Scientist: This site on a DHH family phosphoesterase from Vulcanisaeta sets greasy helical surface beside charged side chains. How can a minibinder cover one while satisfying the other?

The target: MVYQLEKLRELLRNTQRACVITHRHADLDAYACGVATRELINRLGHEAFLVVPEGPSYSVKSFISKLGINYQGLDSCGELSLVFLVDVSTYAQLNEFRNIIGNRPVVVIDHHEVRNIAPTVAFIDPDATSCSEIIAQIFRELGIEPSSEVATLLIGAFSAIVAG

The starting binder: RYRARSRKNDDGTVDVVLYPGDSDDPDPDDPDAIRVTVPLRKGRRYRFPLPDGRSLVVTLFLLAGHYYLFIKLRRKGKVLAAFLVKVN

This is the structural model for those sequences.
């Protein structure tokens, strides 16, 4: 992880903003990881925007409306954004948003083994049960405590995994 | 199949016990219970090999001012069960 964090810092130094993209119809794990990743990038001193292709799942929409946690449209990302893919391993998971990747550098945070997207930097942990587990470990390695809003989402994601 | 319990010790470690079954009042001396002790340290993942070829992977998180243990019971890379335990 130390090596991947060092490469991440190098990529962030060369970007104006970051675009965090989940899979289409993000479930709670993908959404929580996306929100946490946006916060991490902000805490590292960079602008970040969360894009959820076709919106999160209905159950996630219901949950997040109670918390006031938002996501943004793709036009928030800009032309030269560093791309973060969270809980995404294949282009099919992005649907028509796949074109945003192009030749941009891509950071992946994922626990799936099967993939057709080649990242510039990868936080891939097949031993993780969720992407929320991976991003929570990144916060710990950096010595950053998530905000209460992000912590609530991460706990929710972990609780959903435990329950089912 | 398992119920997780934790107890914080005076020395800054946490005892974790996985009791088999669904009982709310398990036998504290159950010989089939899985028992490990984890230090409370930043960014730590602990792996405990078990005598029966399984392993217990415990990851410590600091979330909303509380320590949480995310616990995975594994065999040959496959996760058999997961638990989330708040440390009081």
């Amino acid at each position: 992880m130390v090596y991947q964090l060092e490469k991440l810092r190098e990529l962030l130094r060369n970007t104006q903003r970051a675009c965090v993209i989940t899979h289409r119809h993000a479930d709670l794990d993908a959404y929580a990881c996306g929100v946490a990743t946006r916060e991490l990038i902000n805490r590292l001193g960079h602008e970040a925007f969360l894009v959820v292709p076709e919106g999160p799942s209905y159950s996630v929409k219901s949950f997040i409306s109670k918390l006031g946690i938002n996501y943004q449209g793709l036009d928030s990302c800009g032309e030269l954004s560093l791309v973060f893919l969270v809980d995404v391993s294949t282009y099919a998971q992005l649907n028509e948003f796949r074109n945003i990747i192009g030749n941009r550098p891509v950071v992946v945070i994922d626990h799936h083994e099967v993939r057709n997207i080649a990242p510039t930097v990868a936080f891939i942990d097949p031993d993780a049960t969720s992407c929320s587990e991976i991003i929570a470990q990144i916060f710990r390695e950096l010595g950053i405590e998530p905000s209460s809003e992000v912590a609530t989402l991460l706990i929710g994601a972990f609780s959903a995994i435990v329950a089912g | 199949r398992y119920r997780a319990r934790s107890r914080k010790n005076d020395d800054g470690t946490v005892d974790v016990v996985l009791y088999p079954g669904d009982s709310d009042d398990p036998d504290p001396d159950d010989p089939d219970a899985i028992r490990v002790t984890v230090p409370l340290r930043k960014g730590r993942r602990y792996r405990f090999p078990l005598p029966d070829g399984r392993s217990l992977v415990v990851t410590l998180f600091l979330l909303a001012g509380h320590y949480y243990l995310f616990i995975k019971l594994r065999r040959k890379g496959k996760v058999l069960a997961a638990f989330l335990v708040k440390v009081n």

Colleague: It faces the target's hydrophobic I155, F158 and V162, acidic D127, E133 and E145, and polar Q137 and R140. Every swap is in the 88-residue binder, so higher numbers belong to the target. The structures and binding effects are all computed and would need checking by experiment.

Scientist: Take the starting binder as the template. What does Y68->F + F70->I + F83->W + L84->N do?

Colleague: It is predicted to impair binding severely, leaving no reliable binding geometry. In the template, Y68 lies against the target's I155, F70 against E133 and L84 against F158, while F83 grazes V162. Polar asparagine seems ill suited to that greasy surface, but no single swap can be blamed.

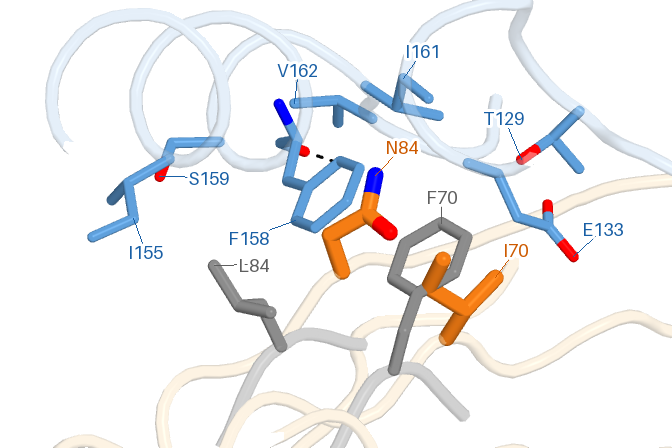
F70->I and L84->N near the target's E133, I155 and F158, with old side chains gray, new ones orange and target residues blue. Throughout, dashed lines are the polar contacts of just the one model drawn; the text goes by what most predictions agree on, which may be fewer bonds.

Scientist: What about G65->A?

Colleague: Computed binding holds level, so the template stays. This loop position hydrogen-bonds to the target's E145 through its backbone, which alanine also does here.

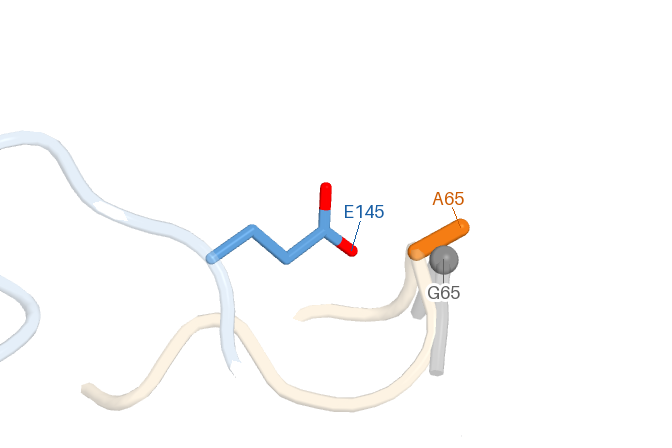
G65->A beside the target's E145.

Scientist: And R45->P?

Colleague: That is predicted to improve binding, and becomes the template. The loop arginine's salt bridges to the target's D125 and E133 disappear, and proline makes no steady contact. However, the binder's G43 backbone and F61 now reach R140, and F70 reaches T129, although T59 loses Q137. Proline may restrain the loop in a shape that helps its neighbors.

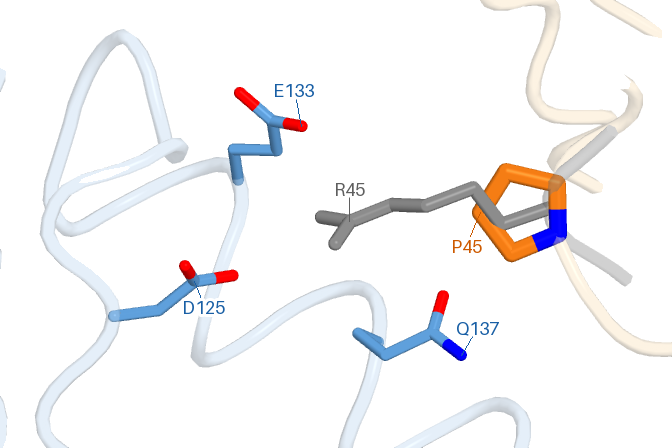
R45->P with the target's D125, E133 and Q137.

Scientist: How does G43->A + L63->A + A82->I + L84->A fare?

Colleague: It scores below the template and is dropped. L63, on strand 5, spans the target's P146, A151, I155 and F158, whereas alanine reaches only P146. A84 loses F158, A43 trades a hydrogen bond to R140 for side contacts, and the binder shifts. I82 gains hydrophobic contacts, apparently too little to offset the losses.

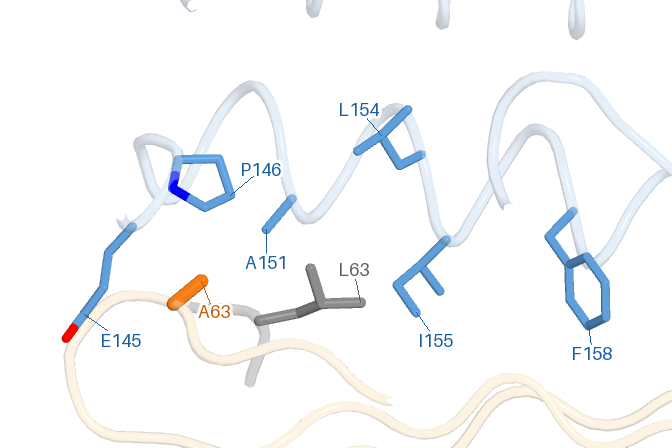
L63->A among the target's P146, A151, I155 and F158.

Scientist: What happens with F70->I alone?

Colleague: Computed binding goes down, so phenylalanine stays. From strand 6, its ring covers the target's T129, E133 and F158, and isoleucine misses T129. The binder's F61 also loses R140 and F158, suggesting that the broad ring supports neighboring contacts.

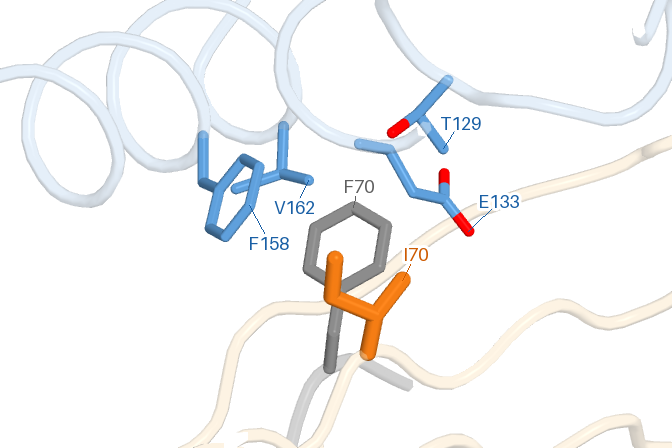
F70->I facing the target's T129, E133 and F158.

Scientist: And R44->M + L60->A + F61->N + F70->D?

Colleague: This mutant is computed to be highly unfavorable, with no dependable docking, and is discarded. It removes two rings that meet the target's F158, one of which, F61, also covers A136 and R140. Aspartate at 70 would probably be repelled by E133.

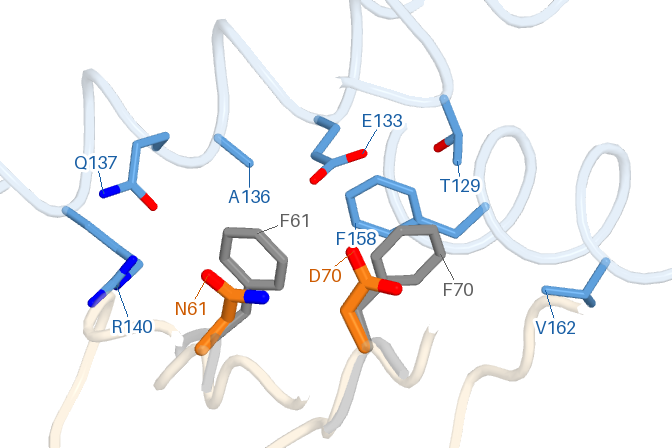
F61->N and F70->D, laid onto the earlier design's pose, near the target's E133, R140 and F158.

Scientist: What about F61->M + G65->K + F70->M + L84->I?

Colleague: Affinity is expected to fall sharply, and the binder's placement is uncertain, so the template stands. Three residues touching the target's F158 change together, along with the glycine bonded to E145. Flexible methionines may be poor substitutes for flat rings, though neither is isolated here.

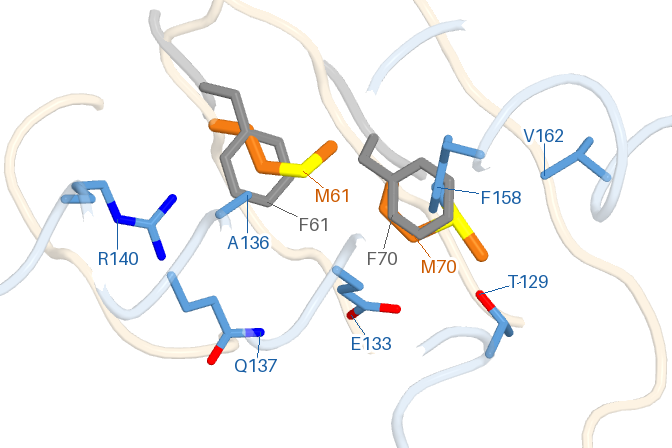
F61->M and F70->M around the target's A136, E133 and F158.

Scientist: What does R74->Y do?

Colleague: It is expected to reduce affinity, and is not kept. Arginine on strand 6 forms a salt bridge with the target's D127. Tyrosine touches that residue and hydrogen-bonds to its backbone, but supplies no charge, which may explain the drop. The binder's L60 also loses its backbone bond to R140.

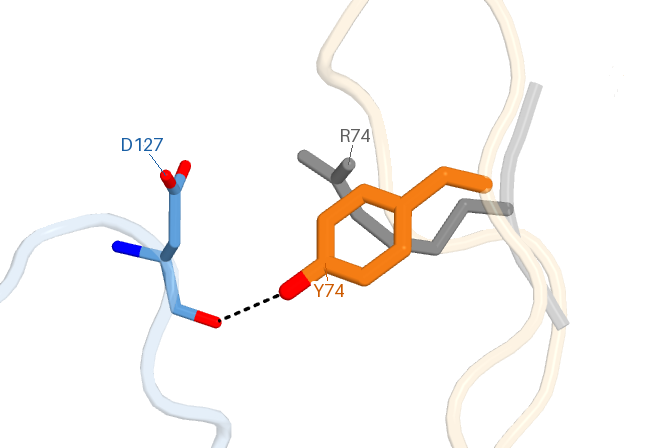
R74->Y beside the target's D127.

Scientist: And L63->I + A64->F + V79->H + A82->L?

Colleague: It scores far below the template, which stays. F64 gains the target's S148, T152 and I155, H79 bonds to the D127 backbone, and L82 reaches T129. But I63 loses P146 and F158, F70 loses F158, and F61 loses R140. The added bulk may disturb the central fit.

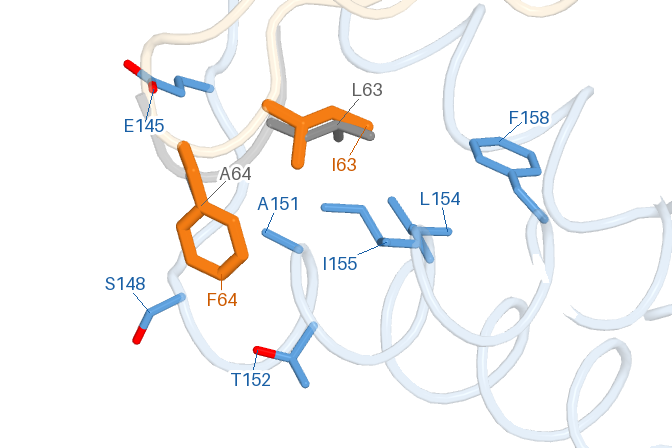
L63->I and A64->F near the target's A151, I155 and F158.

Scientist: How does G65->A look on the present template?

Colleague: Predicted binding is again essentially unchanged, and glycine remains. This time alanine only brushes the target's E145, so that backbone bond appears to count for little.

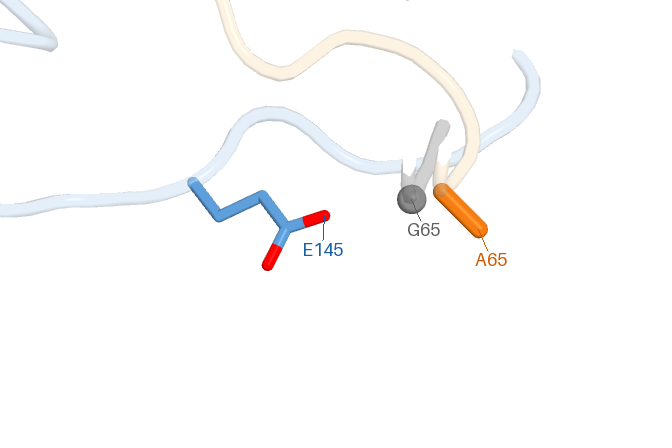
G65->A next to the target's E145.

Scientist: What about L84->F?

Colleague: Computed binding goes up, making this the template. On strand 7, phenylalanine keeps leucine's contacts with the target's I155 and F158 and extends to V162, which the binder's F70 now touches too. The larger ring probably buries more greasy surface, outweighing the loss of G65's bond to E145.

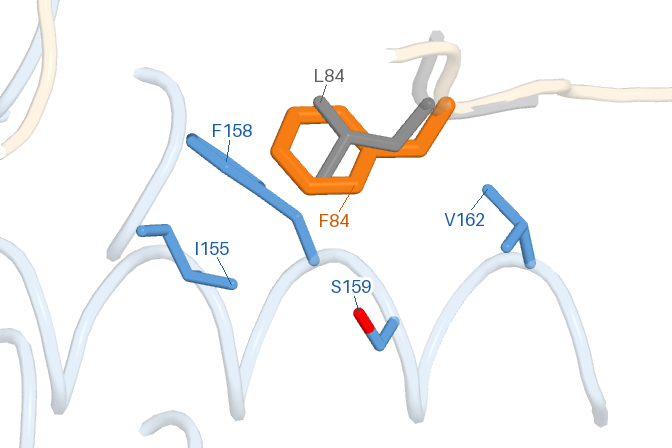
L84->F against the target's I155, F158 and V162.

Scientist: And A82->P?

Colleague: It is expected to enhance affinity and is carried forward. Alanine hardly reaches the target's V162, while proline rests against it, as F70 gives up that contact. Proline often disrupts strands, but its compact ring seems to suit this spot.

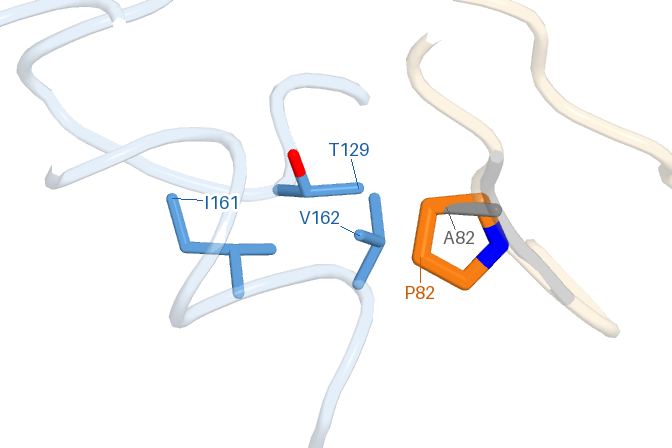
A82->P near the target's I161 and V162.

Scientist: What comes of R47->I + T59->H + L62->F + F83->M?

Colleague: The mutant scores about even with the template and is not adopted. H59 gains hydrogen bonds to the target's E133 and Q137, while the other swapped positions keep much the same contacts. Meanwhile F61 loses R140 and L63 loses F158, so gains and losses may cancel.

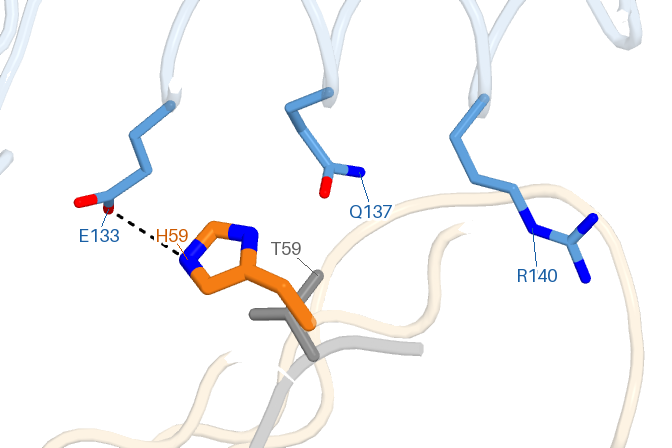
T59->H with the target's E133, Q137 and R140.

Scientist: And P45->M + L62->Y + F70->V + P82->G?

Colleague: Computed binding drops steeply, so the template is retained. V70 loses the target's T129 and F158 and scarcely meets E133, G82 pulls away from V162, and F61 loses F158. Smaller side chains probably leave gaps, and removing both prolines may loosen the backbone.

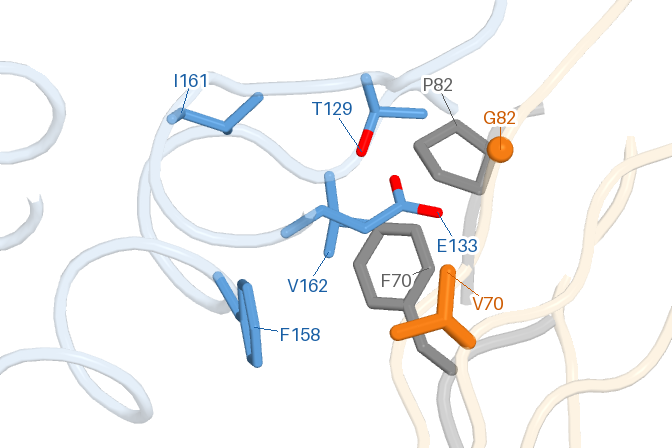
F70->V and P82->G facing the target's E133, F158 and V162.

Scientist: What about R74->K?

Colleague: It is computed to be neutral, and arginine stays. Lysine only skims the target's D127, without the salt bridge. Since tyrosine scores lower here, a nearby positive charge may matter more than the bridge itself.

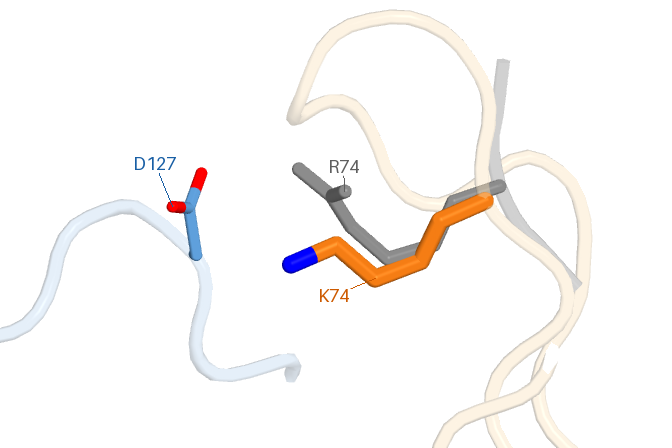
R74->K near the target's D127.

Scientist: How about D24->P + R41->D + G43->K + Y67->W?

Colleague: The combination is computed to be favorable and becomes the template. K43 lies along the target's R140 and E141 and bonds to Q137 through its backbone. W67 settles against R140, and the binder's L40 and K42 backbones bond to it too. D41 is marginally in touch, and P24 makes no steady contact. Enclosing the arginine plausibly helps, but the credit can't be divided.

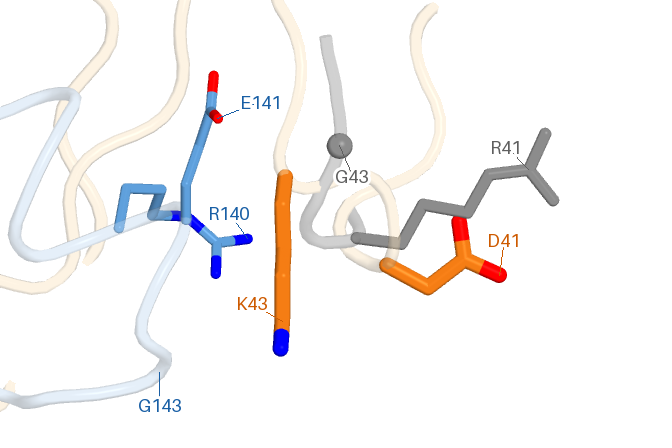
G43->K and R41->D near the target's R140 and E141.

Scientist: And R44->E + P45->S + K72->R + F84->R?

Colleague: That is predicted to impair binding greatly, with no trustworthy arrangement of the complex, and is set aside. The template's K72 forms salt bridges with the target's D127 and E133, which arginine might not reproduce. R84 would also put a charge against hydrophobic I155, F158 and V162, a likely liability.

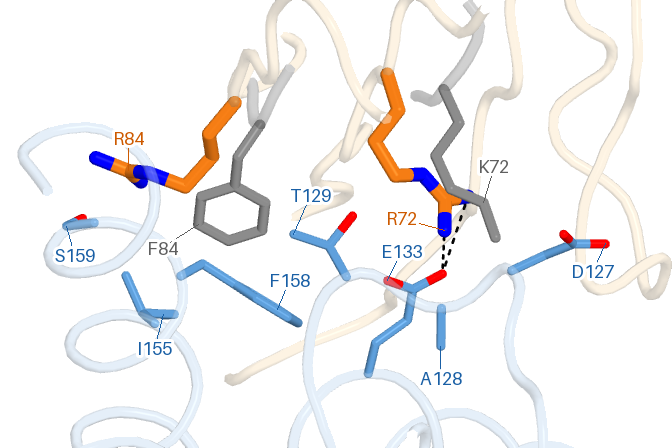
K72->R and F84->R with the target's D127, E133, I155 and F158.

Scientist: What does V16->A + K42->A + Y46->Q + L60->V do?

Colleague: It scores above the template and replaces it. A42 and V60 preserve the backbone hydrogen bonds to the target's R140, positions 16 and 46 make no steady contact, and K43 loses E141. The contacts don't explain this gain.

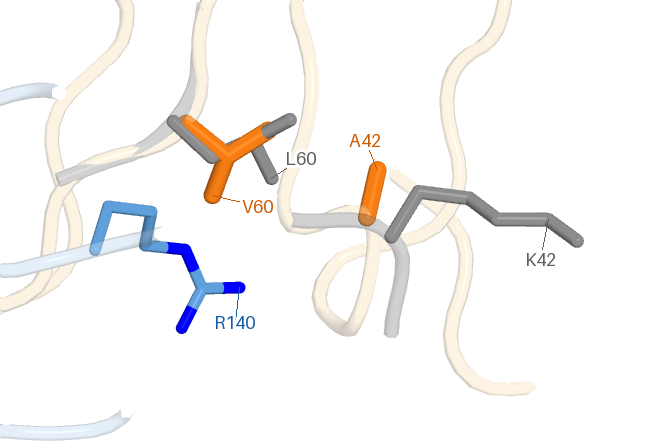
K42->A and L60->V around the target's R140.

Scientist: Which design is best overall?

Colleague: That last mutant, which is predicted to bind far better than the start, with a confidently modelled interface.

Its sequence: RYRARSRKNDDGTVDAVLYPGDSPDPDPDDPDAIRVTVPLDAKRPQRFPLPDGRSLVVTVFLLAGHWYLFIKLRRKGKVLAPFFVKVN

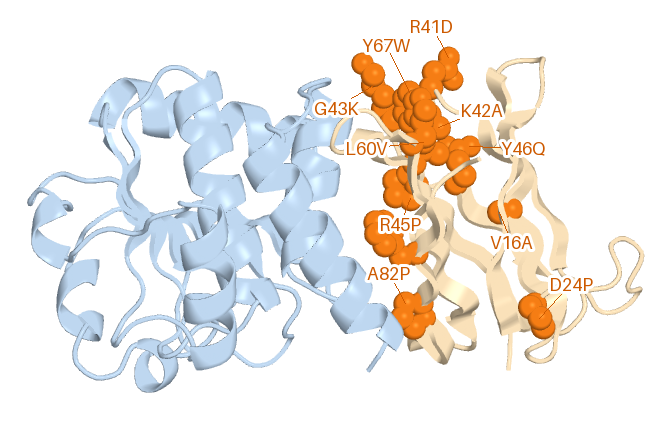
The final complex, with the target pale blue, the binder pale orange and side chains that differ from the start as orange spheres.

Scientist: So what does this target want from a binder?

Colleague: The predictions favor broad hydrophobic cover around the target's I155, F158 and V162, with phenylalanine at binder positions 70 and 84 and compact proline at 82. F61 and L63 complete that surface, though their support comes only from combined swaps. At the acidic edge, the favored design keeps K72 and a positive residue at 74. Proline suits the loop at 45, and the target's R140 is met by backbone hydrogen bonds from 40, 42 and 60, with W67 alongside. The predictions argue against shrinking the central side chains, putting polar or charged groups on the greasy patch, and adding peripheral contacts at the expense of those with F158.